Side-chain replacements in a minibinder for a DUF968 protein

The target is a DUF968 domain-containing protein from Salipiger.

Target sequence: MTLARKTALRTKARIKPVSDKRRKHRASAEGQADMEYMRRVKTLSCCACGKHGQTDAHHCRDLPDFNERGLYTRLPGAGVKSGDRDTIPLCGGPHGCHSLFHEKRAEFHRLHGKDYGFIAPTRAALSSMEIDF

Starting binder sequence: SPLEFFIRVMQEALARPGLSPDQRRLIQETLAAVIRAIAEGREERVPGLQEDFIRRLKEIRRRQ

Computed backbone of the complex, before any changes:
């Protein structure tokens, strides 16, 4: 039973090496810094609508490719990187901007533009809170 | 918009107690530069201004 607890994926070639790599990354010193970054993002008001309160740290999905961003995005200090440092604060809940992005992306784009446009302002906001990343 | 968010964040940062004179000056300079870029229709300059802000803020902190 214990050996069979995993999904049927065990009967095939592994197709999710990223999940093991991400788990090890989260336990490393770099992974702890990335989790701290996301915790700090959650303290910011919604970058799309401005709502105060707890926000979600949304991983941007609109990036042109895995290492490039649009005109408004550059990662401070580290160059082009994706993942936890490409998170932006979006208000949560079923009627929040985070749900809007995932469920009605075209409407999010019409109202607020591409999500990656908020990466650079988010990093600047966190820097102004006197914690470097 | 990303520009409105950035302006709001920078204005909130100016309201914080305990800013050093160099930090306050950098925030004010950055905000003015971003507002000027928007007014001149050169919003594509804003990401570079934000990167410069972050780099210069880290430099100020290292000297303190």
């Amino acid at each position: 039973m214990t050996l069979a607890r995993k999904t049927a994926l065990r009967t095939k070639a592994r197709i999710k090496p990223v999940s093991d790599k991400r788990r090890k990354h989260r336990a490393s010193a770099e992974g702890q810094a990335d989790m701290e970054y996301m915790r700090r993002v959650k303290t910011l008001s919604c970058c799309a609508c401005g709502k105060h309160g707890q926000t979600d740290a949304h991983h941007c999905r609109d990036l042109p490719d895995f290492n490039e961003r649009g005109l408004y995005t550059r990662l401070p200090g580290a160059g082009v990187k994706s993942g936890d440092r490409d998170t932006i604060p979006l208000c949560g809940g079923p009627h929040g901007c985070h749900s809007l992005f995932h469920e009605k992306r075209a409407e999010f784009h019409r109202l607020h533009g591409k999500d990656y446009g908020f990466i650079a302002p988010t990093r600047a906001a966190l820097s102004s809170m006197e914690i470097d990343f | 918009s990303p520009l409105e968010f950035f302006i709001r964040v920078m204005q909130e940062a100016l309201a914080r107690p305990g800013l050093s004179p160099d930090q306050r000056r950098l925030i004010q300079e950055t905000l003015a530069a971003v507002i000027r870029a928007i007014a001149e229709g050169r919003e594509e300059r804003v990401p570079g201004l934000q990167e410069d802000f972050i780099r210069r803020l880290k430099e100020i902190r290292r000297r303190q």

All structures and effects on binding described here are computed, not measured.

Step 1. What does F6W do in the binder's first helix? Prediction: It is disfavored by the calculation, so the starting design remains the baseline, the best design so far. Phe6 rests against target Pro121 and Ala124, whereas with tryptophan the binder cannot be placed reliably. The larger ring may not fit against this target helix.

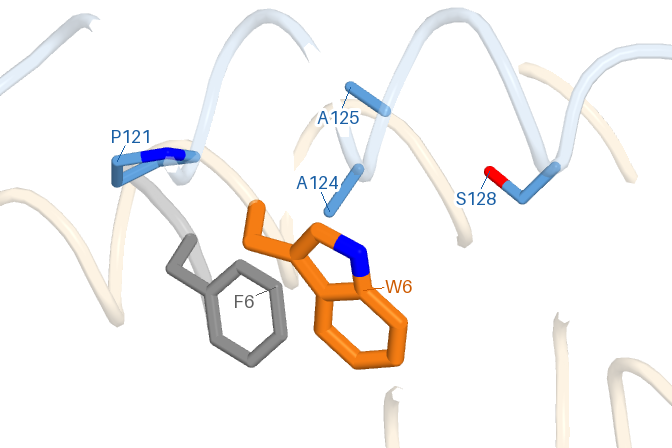
F6W near target Pro121 and Ala124, with the old side chain in gray, the new one in orange and target residues in blue. In every panel, a dashed line is a polar contact in that particular model; the description keeps to bonds found in a majority of the models.

Step 2. How does P47K fare in the third helix? Prediction: The calculation favors it, and it joins the baseline. Pro47 lies against target Leu71 and Tyr72, while lysine only grazes target Ala120. Binder Phe53 gains contact with target Ser128, and binder Arg16 loses its hydrogen bond to that serine's backbone. These contacts do not readily explain the gain; removing proline may help the binder's helix.

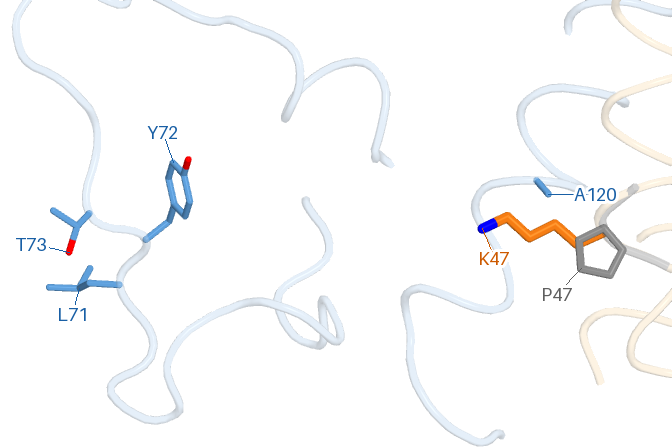
P47K with target Leu71, Tyr72 and Ala120.

Step 3. What follows from V9F in the first helix? Prediction: This replacement is disfavored and set aside. Phenylalanine keeps valine's contact with target Ala125 and also reaches target Met129. The extra contact brings no net benefit, perhaps because this site suits a compact side chain.

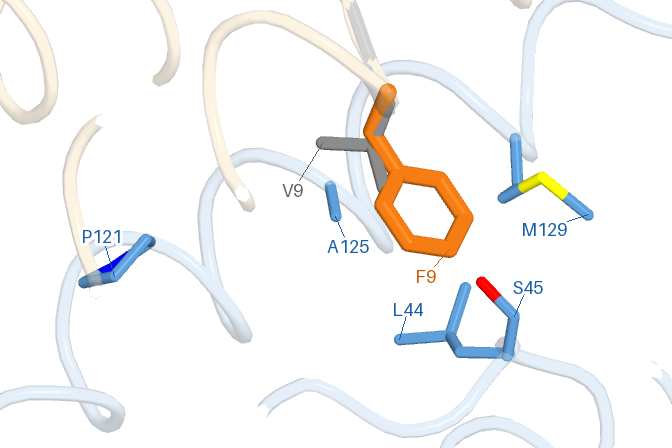
V9F beside target Ala125 and Met129.

Step 4. What about R16H/R61K, in a loop and the third helix? Prediction: The pair is strongly disfavored, and both arginines stay. Arg16 touches target Met129, but histidine finds no lasting partner. Lys61 preserves arginine's hydrogen bond to the target Ser127 backbone and adds a backbone hydrogen bond and salt bridge with target Glu130. Binder Phe5 loses target Pro89. Neither replacement can be blamed alone.

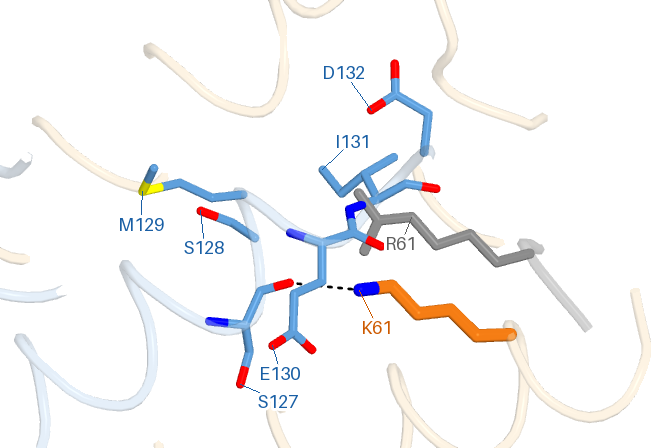
R61K among target Ser127, Glu130, Ile131 and Asp132.

Step 5. Does E4P, near the start of the first helix, matter? Prediction: The calculation is about indifferent, and the baseline keeps Glu4. Neither side chain has a steady partner on the target, which may explain the tolerance. Binder Ser1 gains a hydrogen bond between its backbone and that of target His112, while binder Phe5 loses target Pro89.

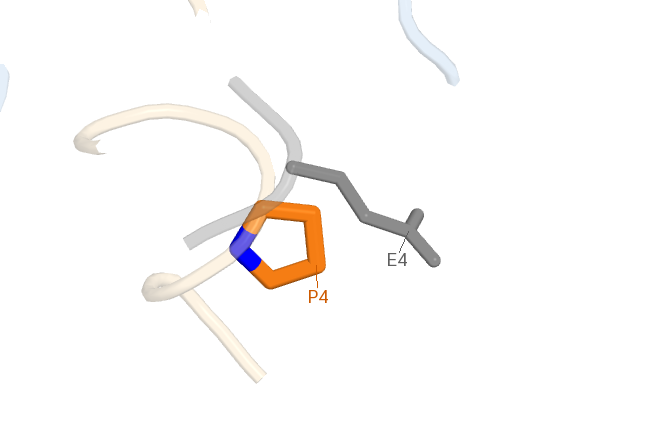
E4P, with no target residue near enough to be drawn.

Step 6. What happens with F5L in the first helix? Prediction: The calculation strongly disfavors it, leaving the baseline unchanged. Phe5 nestles among target Cys47, Pro89, Phe118, Pro121 and Thr122, and the leucine variant yields no dependable bound arrangement. Leucine is also hydrophobic, so this largely nonpolar patch may need the breadth of an aromatic ring.

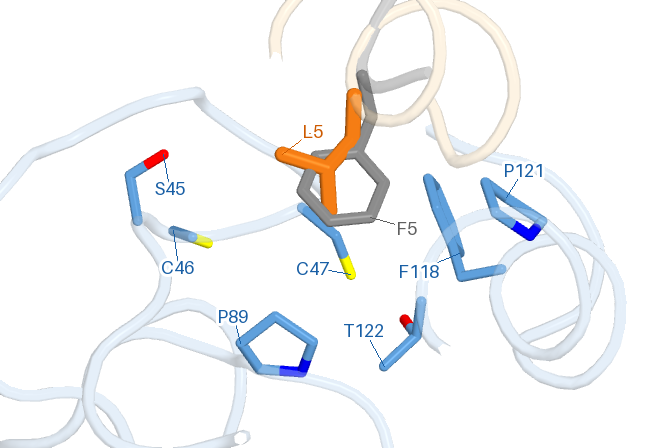
F5L laid onto the earlier design's pose, near target Cys47, Phe118 and Pro121.

Step 7. How does I54W/R61H play out in the third helix? Prediction: It is heavily disfavored and is not kept. Ile54 sits against target Arg123 and Ala124, while Arg61 bonds to the target Ser127 backbone and touches target Glu130. The variant's placement is uncertain. Tryptophan could crowd the target helix, or histidine could lack reach, but the effects are not separated.

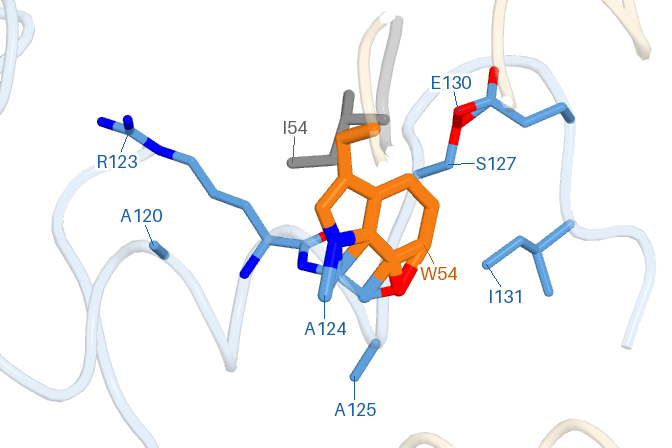
I54W near target Arg123, Ala124 and Ser127.

Step 8. What is the effect of F5Y in the first helix? Prediction: It is strongly favored by the calculation, and Tyr5 enters the baseline. The ring retains target Cys47, Phe118 and Pro121 but gives up Pro89 and Thr122. Tyrosine's hydroxyl might suit a polar edge of the patch, though no new hydrogen bond appears and the contacts leave the gain unexplained.

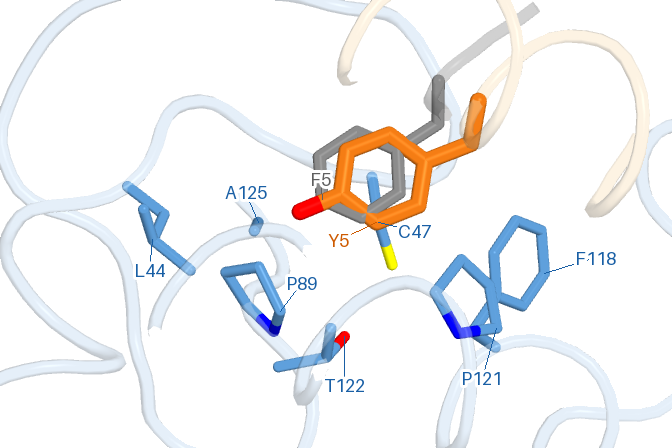
F5Y among target Cys47, Pro89, Phe118 and Pro121.

Step 9. What comes of R8Q/V9I, neighbors in the first helix? Prediction: Together they are strongly disfavored, and neither is retained. Arg8 donates a hydrogen bond to the target Cys46 backbone, whereas the shorter glutamine merely brushes target Ser45. Ile9 meets target Ala125 as valine does. The lost bond is a plausible cause, but isoleucine's added bulk may also count.

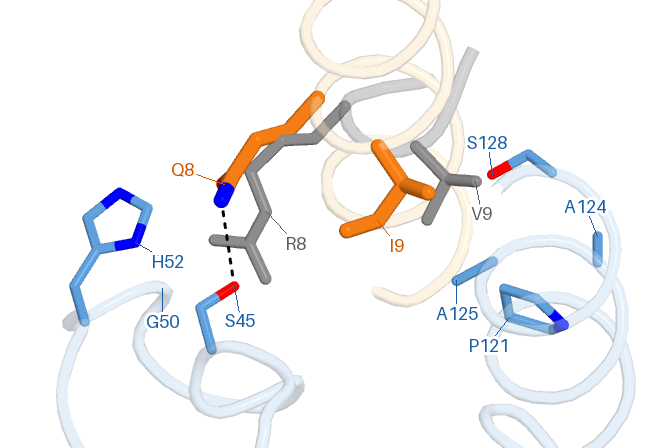
R8Q/V9I with target Ser45 and Ala125.

Step 10. Where does V9F/K58Q, spanning the first and third helices, lead? Prediction: The calculation heavily disfavors it, so the baseline stands. Val9 contacts target Ala125 and Lys58 has no stable target partner; the variant has no trustworthy docked position. V9F is already disfavored alone in step 3, although K58Q may contribute here.

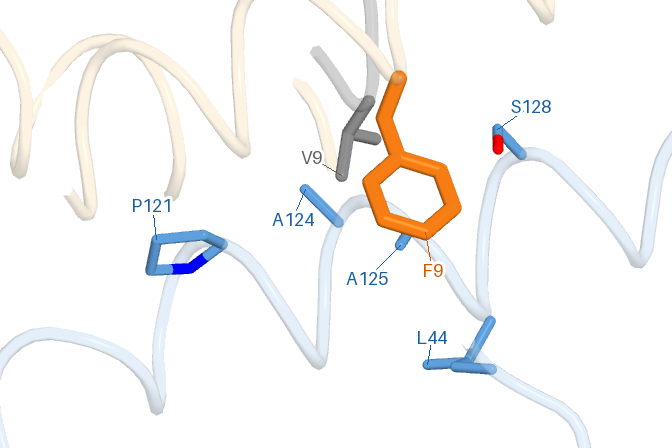
V9F near target Pro121, Ala124 and Ala125.

Step 11. How does the design respond to I27Y/Q50A, in the second and third helices? Prediction: The pair is favored, and both pass into the baseline. Unlike Ile27, Tyr27 lightly touches target Ser128. Ala50 keeps glutamine's contact with target Ala120 but releases target Pro121, which binder Val46 now meets. Binder Arg8 adds a hydrogen bond to the target Cys47 backbone, and binder Arg61 gains packing against target Asp132. Alanine may allow a closer approach, but the credit belongs to the pair.

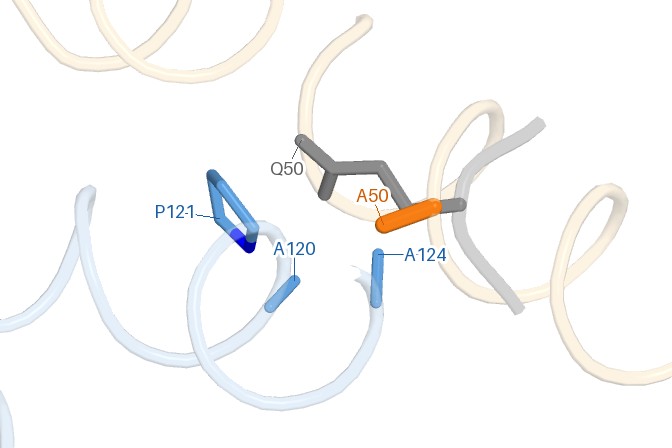
Q50A facing target Ala120, Pro121 and Ala124.

Step 12. What does R8K/R61D do in the first and third helices? Prediction: It is strongly disfavored, and the arginines remain. Arg8 bonds to the backbone of target Cys46 and Cys47. Arg61 bonds to the backbone of target Ser127 and Glu130 and forms salt bridges with target Glu130 and Asp132. No reliable complex emerges for the variant. Aspartate probably repels those acids, and lysine may not reproduce arginine's hydrogen bonds; either could matter.

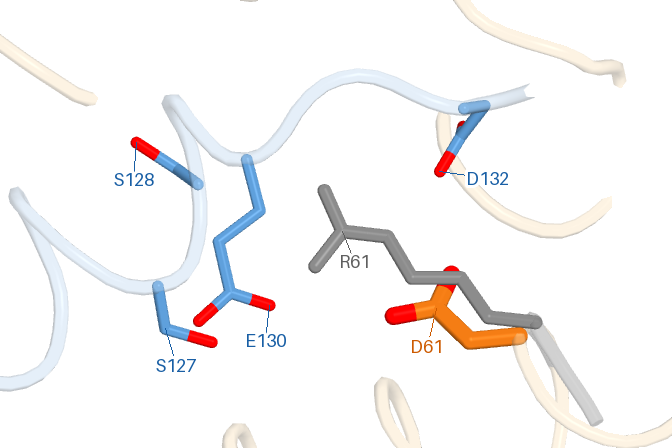
R61D laid onto the earlier design's pose, near target Ser127, Glu130 and Asp132.

Step 13. And Y27W/K47R, in the second and third helices? Prediction: The result is roughly neutral, and the baseline holds. Trp27 rests more fully on target Ser128 than tyrosine does. Lys47, by now against target Tyr72 and Ala120, gives way to an arginine that contacts target Gly70 and Leu71 and bonds to the Gly70 backbone. These new contacts bring no clear predicted advantage.

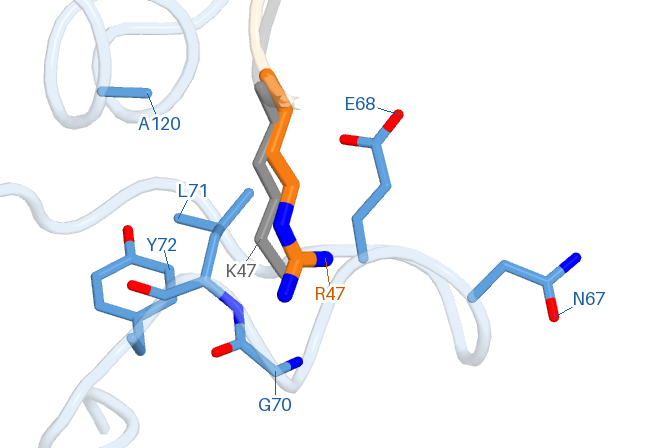
K47R with target Gly70, Leu71, Tyr72 and Ala120.

Step 14. What results from Y5M/A50E, in the first and third helices? Prediction: The calculation disfavors it by a wide margin, and it is dropped. Met5 keeps target Cys47 and Pro121 but trades Phe118 for Thr122. Glu50 touches target Pro121 as well as Ala120. Binder Arg8 loses its bonds to the target backbone, and binder Val46 leaves target Pro121. Losing the ring, enlarging position 50, or both may shift the binder.

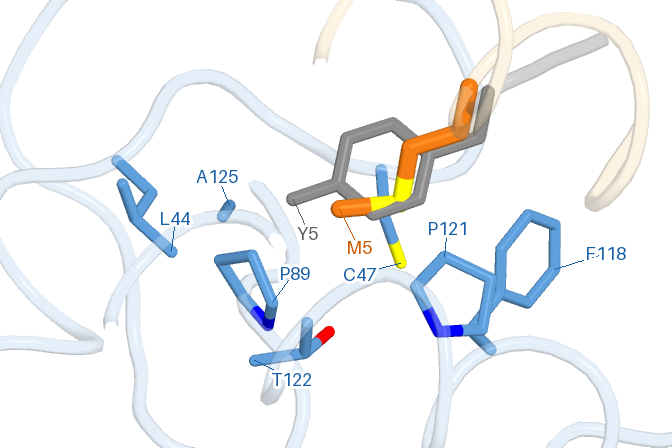
Y5M near target Cys47, Phe118, Pro121 and Thr122.

Step 15. How does A50I fare in the third helix? Prediction: It is disfavored, so Ala50 stays. Isoleucine adds target Pro121 to the Ala120 contact, but binder Val46 loses that proline and binder Arg8 loses its bond to target Cys47. At target Ser128, binder Tyr27 gains packing as binder Phe53 loses it. This single replacement suggests that bulk at position 50 disturbs the fit elsewhere.

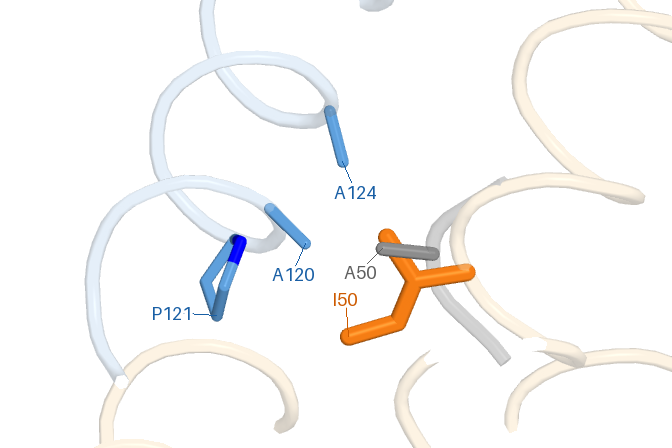
A50I beside target Ala120, Pro121 and Ala124.

Step 16. What does K47M change in the third helix? Prediction: The calculation shows little preference, and Lys47 is kept. Methionine holds target Ala120 but not Tyr72, while binder Arg61 loses its contacts with target Asp132 and its bond to the target Glu130 backbone. Positive charge therefore seems dispensable at position 47.

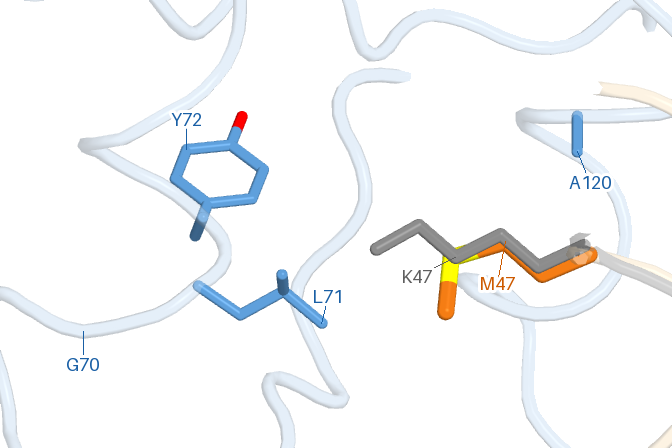
K47M with target Tyr72 and Ala120.

The best design overall carries F5Y/I27Y/P47K/Q50A. It is strongly favored over the start, and its interface is predicted with confidence.

Final binder sequence: SPLEYFIRVMQEALARPGLSPDQRRLYQETLAAVIRAIAEGREERVKGLAEDFIRRLKEIRRRQ

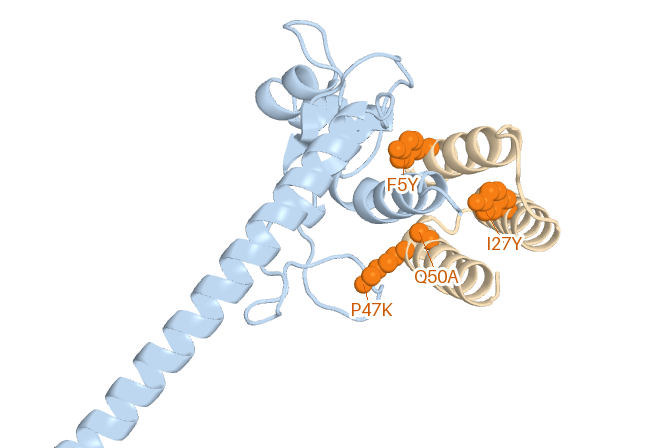
The whole final complex, with the target pale blue, the binder pale orange and side chains that differ from the start as orange spheres.

What does this target want from a binder? The predictions favor an aromatic ring at binder position 5, preferably tyrosine, against target Cys47, Phe118 and Pro121. Binder Phe6, Val9, Val46, Phe53, Ile54 and Leu57 supply nonpolar cover along the target helix from Pro121 to Ser128, with a small alanine preferred at position 50. On either side, binder Arg8 bonds to the target backbone at Cys46 and Cys47, and binder Arg61 pairs with target Glu130 and Asp132. Binder position 47 prefers lysine to proline and accepts methionine about equally.

The predictions argue against leucine at binder position 5 and extra bulk at 6, 9 or 50. They also caution against enlarging Ile54 or replacing Arg8, Arg16 or Arg61, though that evidence comes only from paired replacements.